Mutational analysis of a minibinder against a CBS domain-containing protein

The target was a CBS domain-containing protein.

Target sequence: MTPVRTQHRTAHTAAPAQRTVADAMDTAGPRVCDDMTVEVALSVMAGARTGHLLVCDNDGLFTGLVTSARLTAVRDGSAYTDRLRLRDVLGDRGPFASPATAMTEAQHLMRFRRLHALPVVDEQGSALGVLVLAH

Starting binder sequence: SKNYPTFDLILLDQVAKNRKEMPIRPLRALIEYLKEVLKQKKMDPKIRKFYEKNLKLFEKELKKKENQ

Folding the sequences together gives this model.
């Protein structure tokens, strides 16, 4: 009796072990609306002890990621008022990943770009979460 | 249905847990922000109650700090 099963199915040649960004992302990552003022955003980051915020518009569409360092630089600028909003100080959206992106690819991008947090955005532009680089 | 960021609920909970460490000015700014958010008419009632609960915690903390 030789019960050795060697199943060589062409439909199963793809490795099932690949993890995606969707498998690892923090869906509860710190997200705020772009109408929040810089002053409130800094208060929220200090209170929540987080160094970044995922920024969206009122429809949940991704508009950028901000860091405490960047917003502190804005607050220390000579043109700053406590009425400046996140949408007033965001530049381009910066890099992001889709939920289907392989984790190895996402980690490579984050290491290459020296990113601690990578926004995850679906094909409609909605913010789904954030991938945080583990130490 | 989902007209506000999901992350705001978790952030707000974390900020509320640390509210005793907040200086008066940042705490006032957060209270004013929450009052503006609560002016929205279309909000899930459970989410509205969560924001209202946290607003009360922040207002109580502000009053406590101003009376010291």
């Amino acid at each position: 009796m030789t019960p050795v099963r060697t199943q060589h199915r062409t439909a199963h040649t793809a490795a099932p072990a690949q993890r995606t960004v969707a498998d690892a992302m923090d869906t509860a990552g710190p997200r705020v609306c772009d109408d929040m003022t810089v002053e409130v955003a800094l208060s929220v980051m200090a209170g929540a002890r987080t160094g970044h915020l995922l920024v969206c518009d009122n429809d949940g569409l991704f508009t950028g990621l901000v860091t405490s360092a960047r917003l502190t630089a804005v607050r220390d600028g000579s043109a700053y008022t406590d009425r400046l909003r996140l949408r007033d100080v965001l530049g381009d959206r910066g890099p992001f990943a889709s939920p289907a992106t392989a984790m190895t690819e996402a980690q490579h991008l984050m290491r290459f770009r020296r990113l601690h947090a990578l926004p995850v955005v679906d094909e409609q532009g909605s913010a789904l979460g954030v991938l945080v680089l583990a130490h | 249905s989902k007209n506000y960021p999901t992350f705001d609920l978790i952030l707000l909970d974390q900020v509320a847990k640390n509210r005793k460490e907040m200086p008066i000015r940042p705490l006032r700014a957060l209270i004013e922000y929450l009052k503006e958010v609560l002016k929205q008419k279309k909000m899930d009632p459970k989410i509205r109650k969560f924001y209202e609960k946290n607003l009360k915690l922040f207002e109580k903390e502000l009053k406590k700090k101003e009376n010291q």

All structures and binding changes described here were predicted by computation, and none was measured.

1. The first step was T6K, in the binder's N-terminal loop, where Thr6 formed a hydrogen bond with target Arg31. The mutation was computed to be favorable, and this variant became the incumbent, the best design so far. Lys6 lay against target Cys33, shared a main-chain hydrogen bond with it and formed a salt bridge with target Asp35, while binder Tyr4 gained contact with target Gly60. Backbone pairing with a target strand, supported by a longer polar side chain, probably anchored the loop.

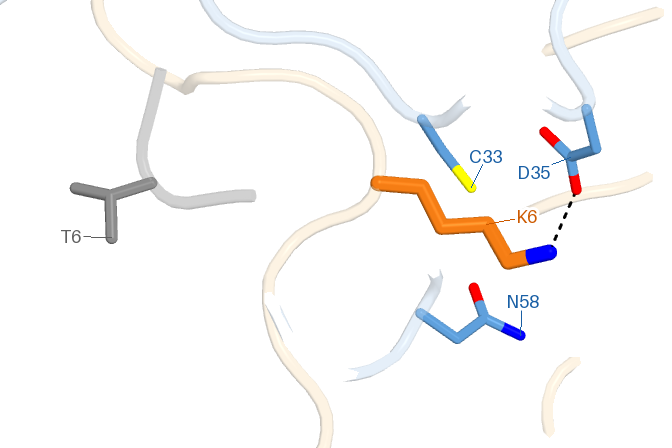
T6K near target Cys33, Asp35 and Asn58, with the old binder laid onto the new pose, the old side chain gray, the new one orange and target residues blue. The close-ups each come from a single predicted structure, whose polar contacts are dashed; the text follows the consensus of the predictions, so the two can differ.

2. V15N changed a valine in the binder's first helix that rested against target Val44, Gly47 and Ala48. It was computed to be unfavorable and was not kept. Asn15 touched target Val44 and Gly47 and hydrogen-bonded to the Val44 backbone, but it missed Ala48, and the binder's loop lost contacts, including the main-chain bond from Asp8 to target Arg31. The new hydrogen bond probably did not repay the cost of placing an amide on a nonpolar surface.

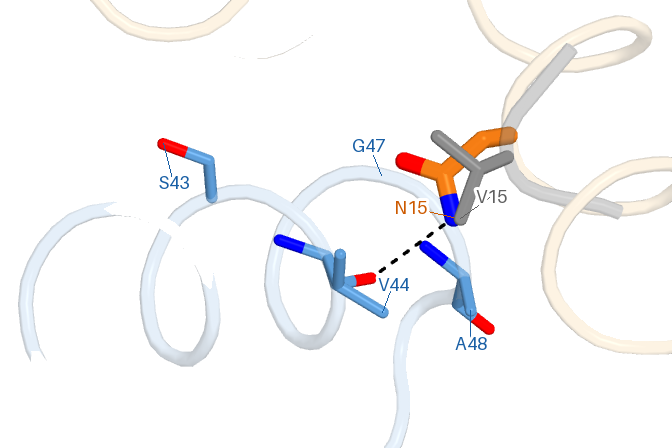
V15N beside target Ser43, Val44, Gly47 and Ala48.

3. V15Q put glutamine in place of the same valine, over target Val44, Gly47 and Ala48. This mutation was computed to be strongly unfavorable, and the incumbent stood. The binder could not be placed reliably on the target, so no contacts explained the result, although a long polar side chain plausibly suited this close nonpolar contact poorly.

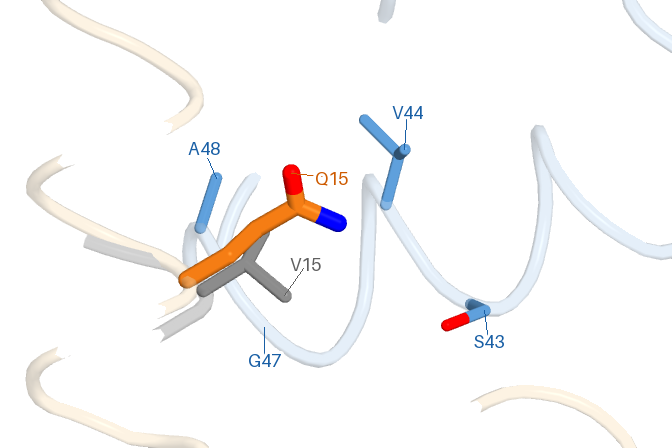
V15Q with target Ser43, Val44, Gly47 and Ala48.

4. L30I and E32R were made together in the binder's second helix. Leu30 only grazed target Val40 and Val44, and Glu32 had no consistent partner. The pair was computed to be strongly favorable, and both mutations joined T6K in the incumbent. Ile30 settled against target Ser43 and Val44, Arg32 formed a salt bridge with target Glu39, and binder Ala29 also met that glutamate. Closer packing and complementary charge may both have helped, but their shares could not be separated.

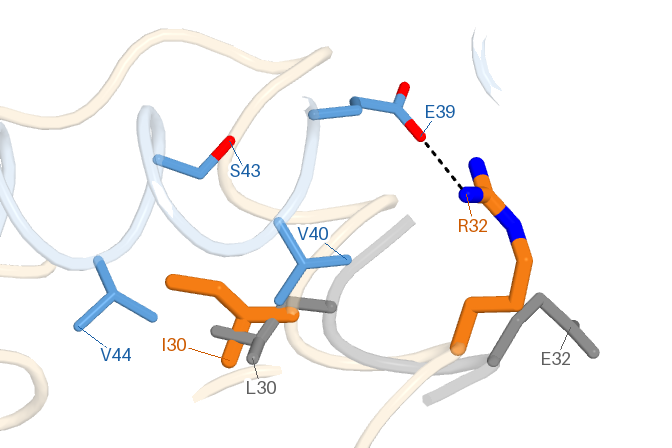
L30I and E32R opposite target Glu39, Val40, Ser43 and Val44.

5. This step combined Y4F with L11E. In the binder's loop, Tyr4 touched target Asp59 and Gly60, while Leu11 in the first helix lay against target Pro30, Val44 and Leu53. The combination was computed to be strongly unfavorable and was discarded. No reliable bound arrangement emerged. Burying a carboxylate among nonpolar side chains was the likelier cause, though loss of the tyrosine hydroxyl was not tested alone.

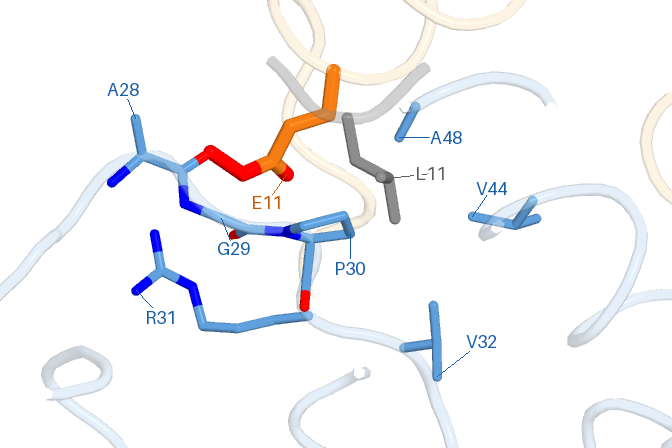
L11E among target residues including Pro30, Val32, Val44 and Ala48.

6. L11Y and Y33M altered both binder helices, replacing the leucine on target Pro30, Val44 and Leu53 and the tyrosine on target Met36 and Val40. Together they were computed to be strongly unfavorable, leaving the incumbent unchanged. Tyr11 kept target Pro30 and Val44 but exchanged Leu53 for Ala48 and Thr50, and Met33 reached only target Val40. Binder Asn18 gained contact with target Arg49, while the binder's loop let go of target Asn58, Asp59 and Gly60. Extra bulk at position 11, reduced coverage at position 33 or both could have been responsible.

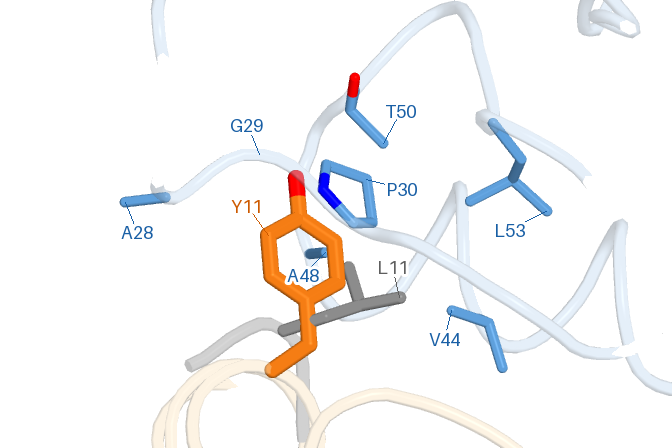
L11Y with target residues including Pro30, Val44, Ala48, Thr50 and Leu53.

7. D8E lengthened binder Asp8, a loop residue that leaned on target Arg31 and shared a main-chain hydrogen bond with it. The mutation was computed to be unfavorable and was dropped. Glu8 merely brushed target Arg31 and Met36, and although binder Phe7 gained contact with Arg31, binder Lys6 lost its hold on target Cys33. Since the charge was unchanged, the added length probably disturbed the loop's backbone pairing.

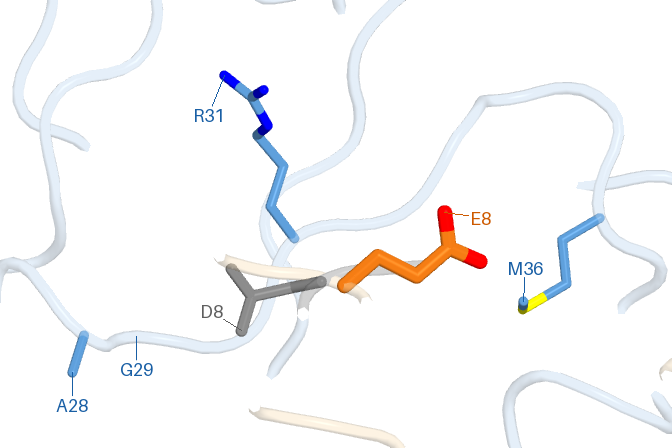
D8E near target Ala28, Gly29, Arg31 and Met36.

8. V15Q was tried again, now on the incumbent carrying L30I and E32R, in which Val15 still touched target Val44, Gly47 and Ala48. Once more it was computed to be strongly unfavorable and was rejected. Gln15 found no lasting contact, the binder shifted, and its loop lost contact with target Asp59 and Gly60 along with the main-chain bond to Cys33. The changes in the second helix apparently could not make up for losing a compact nonpolar residue here.

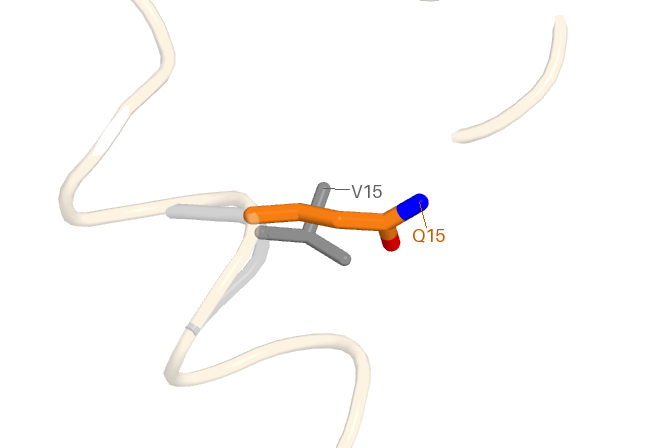
V15Q with the old binder laid onto the new pose and no target residue close enough to be drawn.

9. N18L replaced an asparagine in the binder's first helix that hydrogen-bonded to the backbone of target Gly47. The change was computed to be strongly unfavorable, so the asparagine stayed. Leu18 lay against target Gly47, Ala48 and Arg49, but its side chain could form no hydrogen bond. Nonpolar packing seemed a poor substitute for the fit of a small polar group against the target backbone.

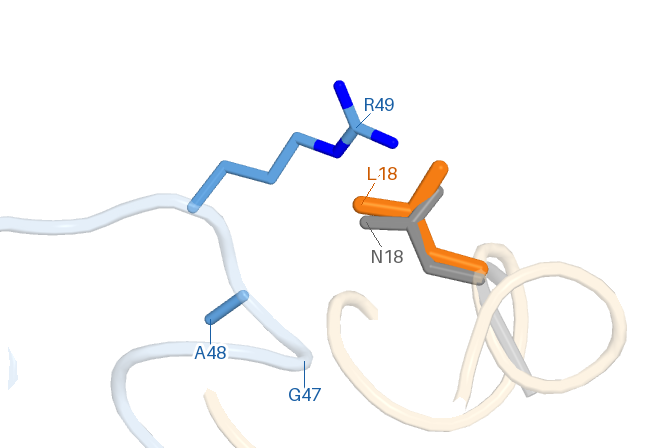
N18L beside target Gly47, Ala48 and Arg49.

10. L11Y was next made alone, at the binder leucine that contacted target Pro30, Val44 and Leu53. By itself it was computed to be strongly unfavorable and was not retained. Tyr11 spread over target Ala28, Gly29, Pro30, Ala48 and Thr50, leaving Val44 and Leu53. The binder's loop also lost its hydrogen bonds to target Cys33 and Asn58 and its contact with Asp59. The ring was probably too large for the leucine's site, and it needed no help from Y33M to do harm.

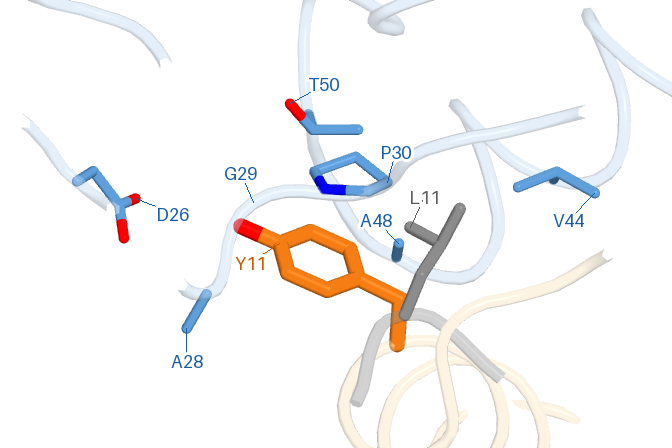
L11Y with target residues including Ala28, Gly29, Pro30, Val44, Ala48 and Thr50.

11. I10D introduced a charge into the binder's first helix, where Ile10 touched target Ala28. It was computed to be roughly neutral, and the incumbent was kept. Asp10 made no persistent contact with the target, which suggested that the contact with Ala28 contributed little.

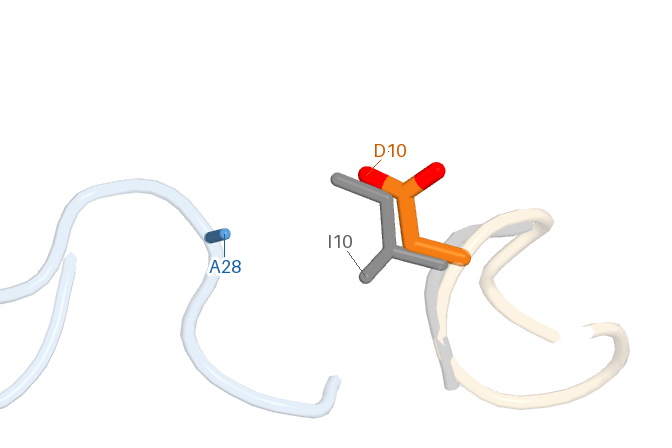
I10D next to target Ala28.

12. P26Q and Y33F came together in the binder's second helix, where Pro26 met target Ser43 and Tyr33 covered target Met36 and Val40. Predicted binding was about the same, and neither mutation was adopted. Gln26 and Phe33 kept the partners of the residues they replaced. Unless opposing effects canceled, neither the proline ring nor the tyrosine hydroxyl was essential.

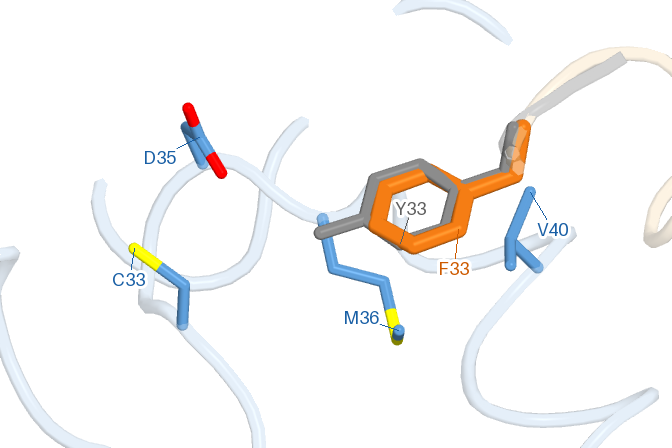
Y33F near target Cys33, Asp35, Met36 and Val40.

13. K17Q removed the charge of binder Lys17, a first-helix residue with no regular partner on the target. The computed effect was neutral, and the lysine remained. Gln17 likewise stayed clear of the target, so the position probably faced solvent.

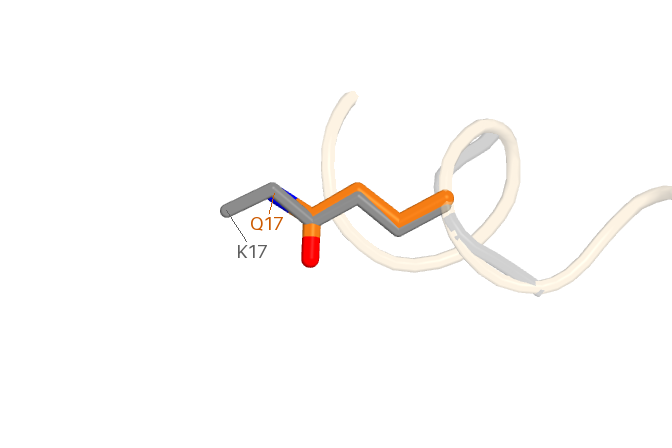
K17Q, with no target residue close enough to be drawn.

14. I10M exchanged the binder isoleucine on target Ala28 for an unbranched, more flexible side chain. This step was computed to make little difference and left the incumbent in place. Met10 touched the same alanine. Together with I10D, the result pointed to a tolerant position at the edge of the interface.

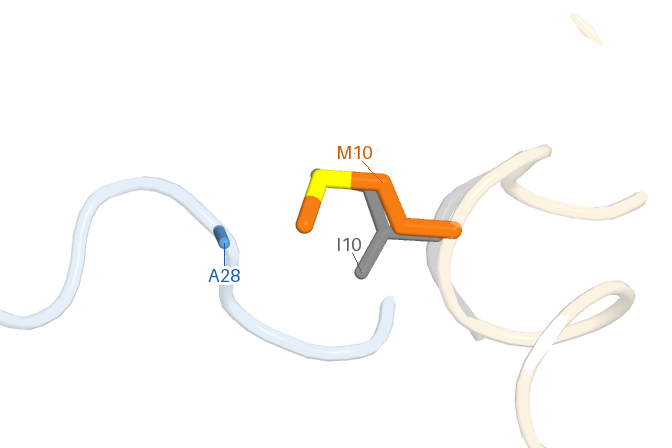
I10M next to target Ala28.

15. N18H and E21D were paired in the binder's first helix. Asn18 hydrogen-bonded to the backbone of target Gly47, and Glu21 made only glancing contact with target Arg49. The pair was computed to be strongly unfavorable and was set aside. Yet His18 kept the bond to Gly47 and added packing and a hydrogen bond with Arg49, while Asp21 formed a salt bridge with that arginine. These contacts did not explain the outcome, and neither mutation could be blamed alone.

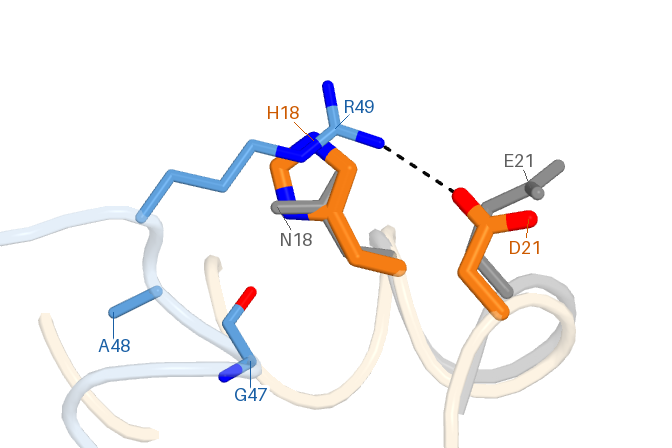
N18H and E21D beside target Gly47, Ala48 and Arg49.

16. Q14R and N18Y enlarged two residues of the binder's first helix: Gln14, which rested on target Ala48, and Asn18, which bonded to the backbone of target Gly47. They were computed to be strongly unfavorable, and the incumbent held. Arg14 still touched Ala48, whereas Tyr18 lay on target Gly47 and Arg49 without the hydrogen bond, and binder Ile30 lost target Val44. A poor fit of larger residues at position 18 would agree with steps 9 and 15, though Arg14 may have contributed.

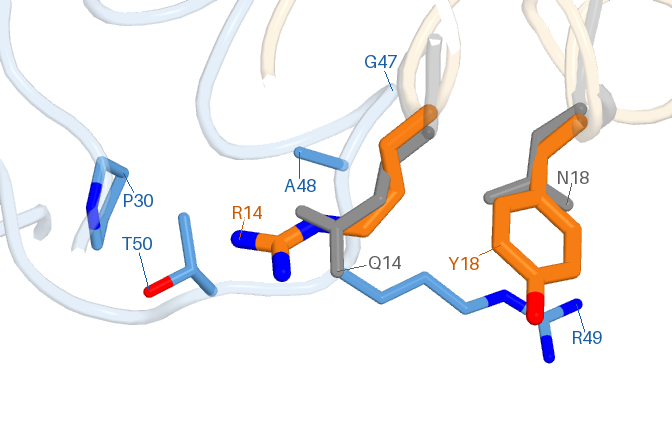
Q14R and N18Y with target Pro30, Gly47, Ala48, Arg49 and Thr50.

17. F7I changed a phenylalanine in the binder's loop that, in the incumbent, touched target Val44. The mutation was computed to be favorable and was carried forward. Ile7 kept that contact and also reached target Met36, while binder Tyr4 gained contact with target Arg31. The smaller, branched side chain probably fitted better between the two nonpolar residues and let the loop settle.

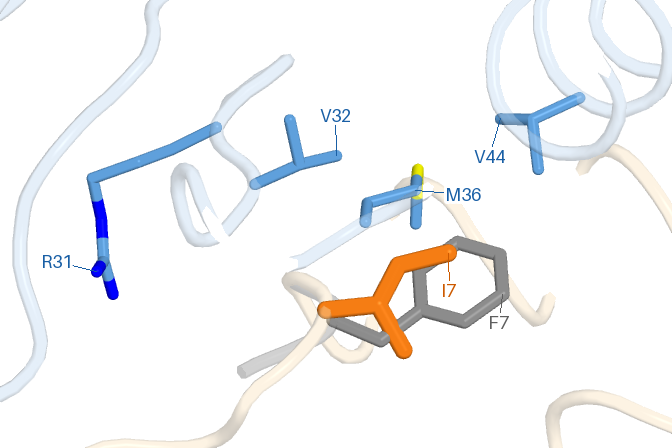
F7I among target Arg31, Val32, Met36 and Val44.

18. K6Q replaced the binder's loop lysine, which lay against target Cys33, paired with its backbone, formed a salt bridge with target Asp35 and hydrogen-bonded to target Asn58. It was computed to be about neutral, so Lys6 stayed. Gln6 preserved both interactions with Cys33 and hydrogen-bonded to Asp35, although the Asn58 bond disappeared and binder Tyr4 left target Arg31. Backbone pairing and polar reach therefore seemed to matter more than positive charge.

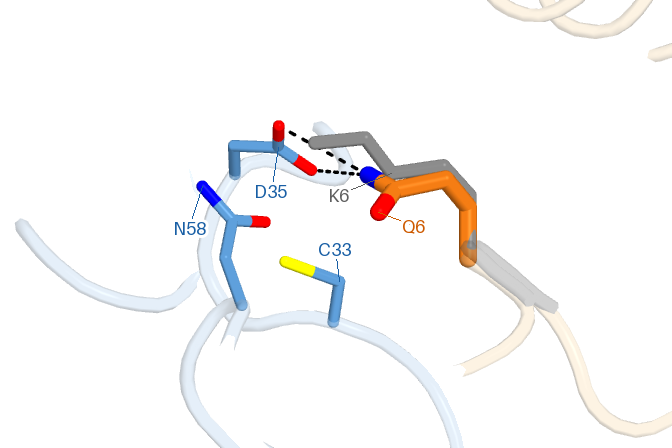
K6Q near target Cys33, Asp35 and Asn58.

The best design in the series was that of step 17. It carried T6K, F7I, L30I and E32R, a set computed to be strongly favorable relative to the start, and its interface was predicted with confidence.

Final binder sequence: SKNYPKIDLILLDQVAKNRKEMPIRPLRAIIRYLKEVLKQKKMDPKIRKFYEKNLKLFEKELKKKENQ

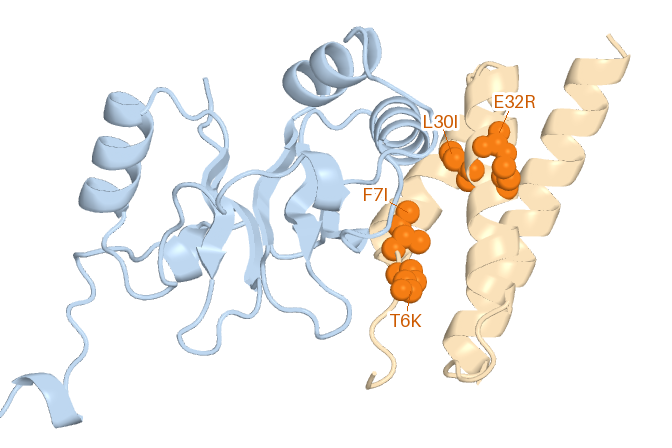
The whole final complex, with the target pale blue, the binder pale orange and the side chains that differ from the start as orange spheres.

The predictions favored a binder whose loop paired its backbone with target Arg31 and Cys33. That loop did best with a long polar residue, lysine or glutamine, at position 6, isoleucine rather than phenylalanine at 7 and aspartate rather than glutamate at 8. In the binder's second helix, they favored Ile30 and Arg32 as a pair, the first against target Ser43 and Val44 and the second opposite target Glu39. Either tyrosine or phenylalanine at binder position 33 covered target Met36 and Val40.

In the binder's first helix, the predictions favored aliphatic residues of modest size on the target's nonpolar patch, with Leu11 on target Pro30 and Val44 and Val15 on target Val44, Gly47 and Ala48. They also favored keeping binder Asn18 against the backbone of target Gly47. Binder positions 10 and 17 tolerated the changes tried. The choices to avoid were a bulky ring, and probably a charge, at position 11, polar amides at position 15, and leucine, and possibly other larger side chains, at position 18.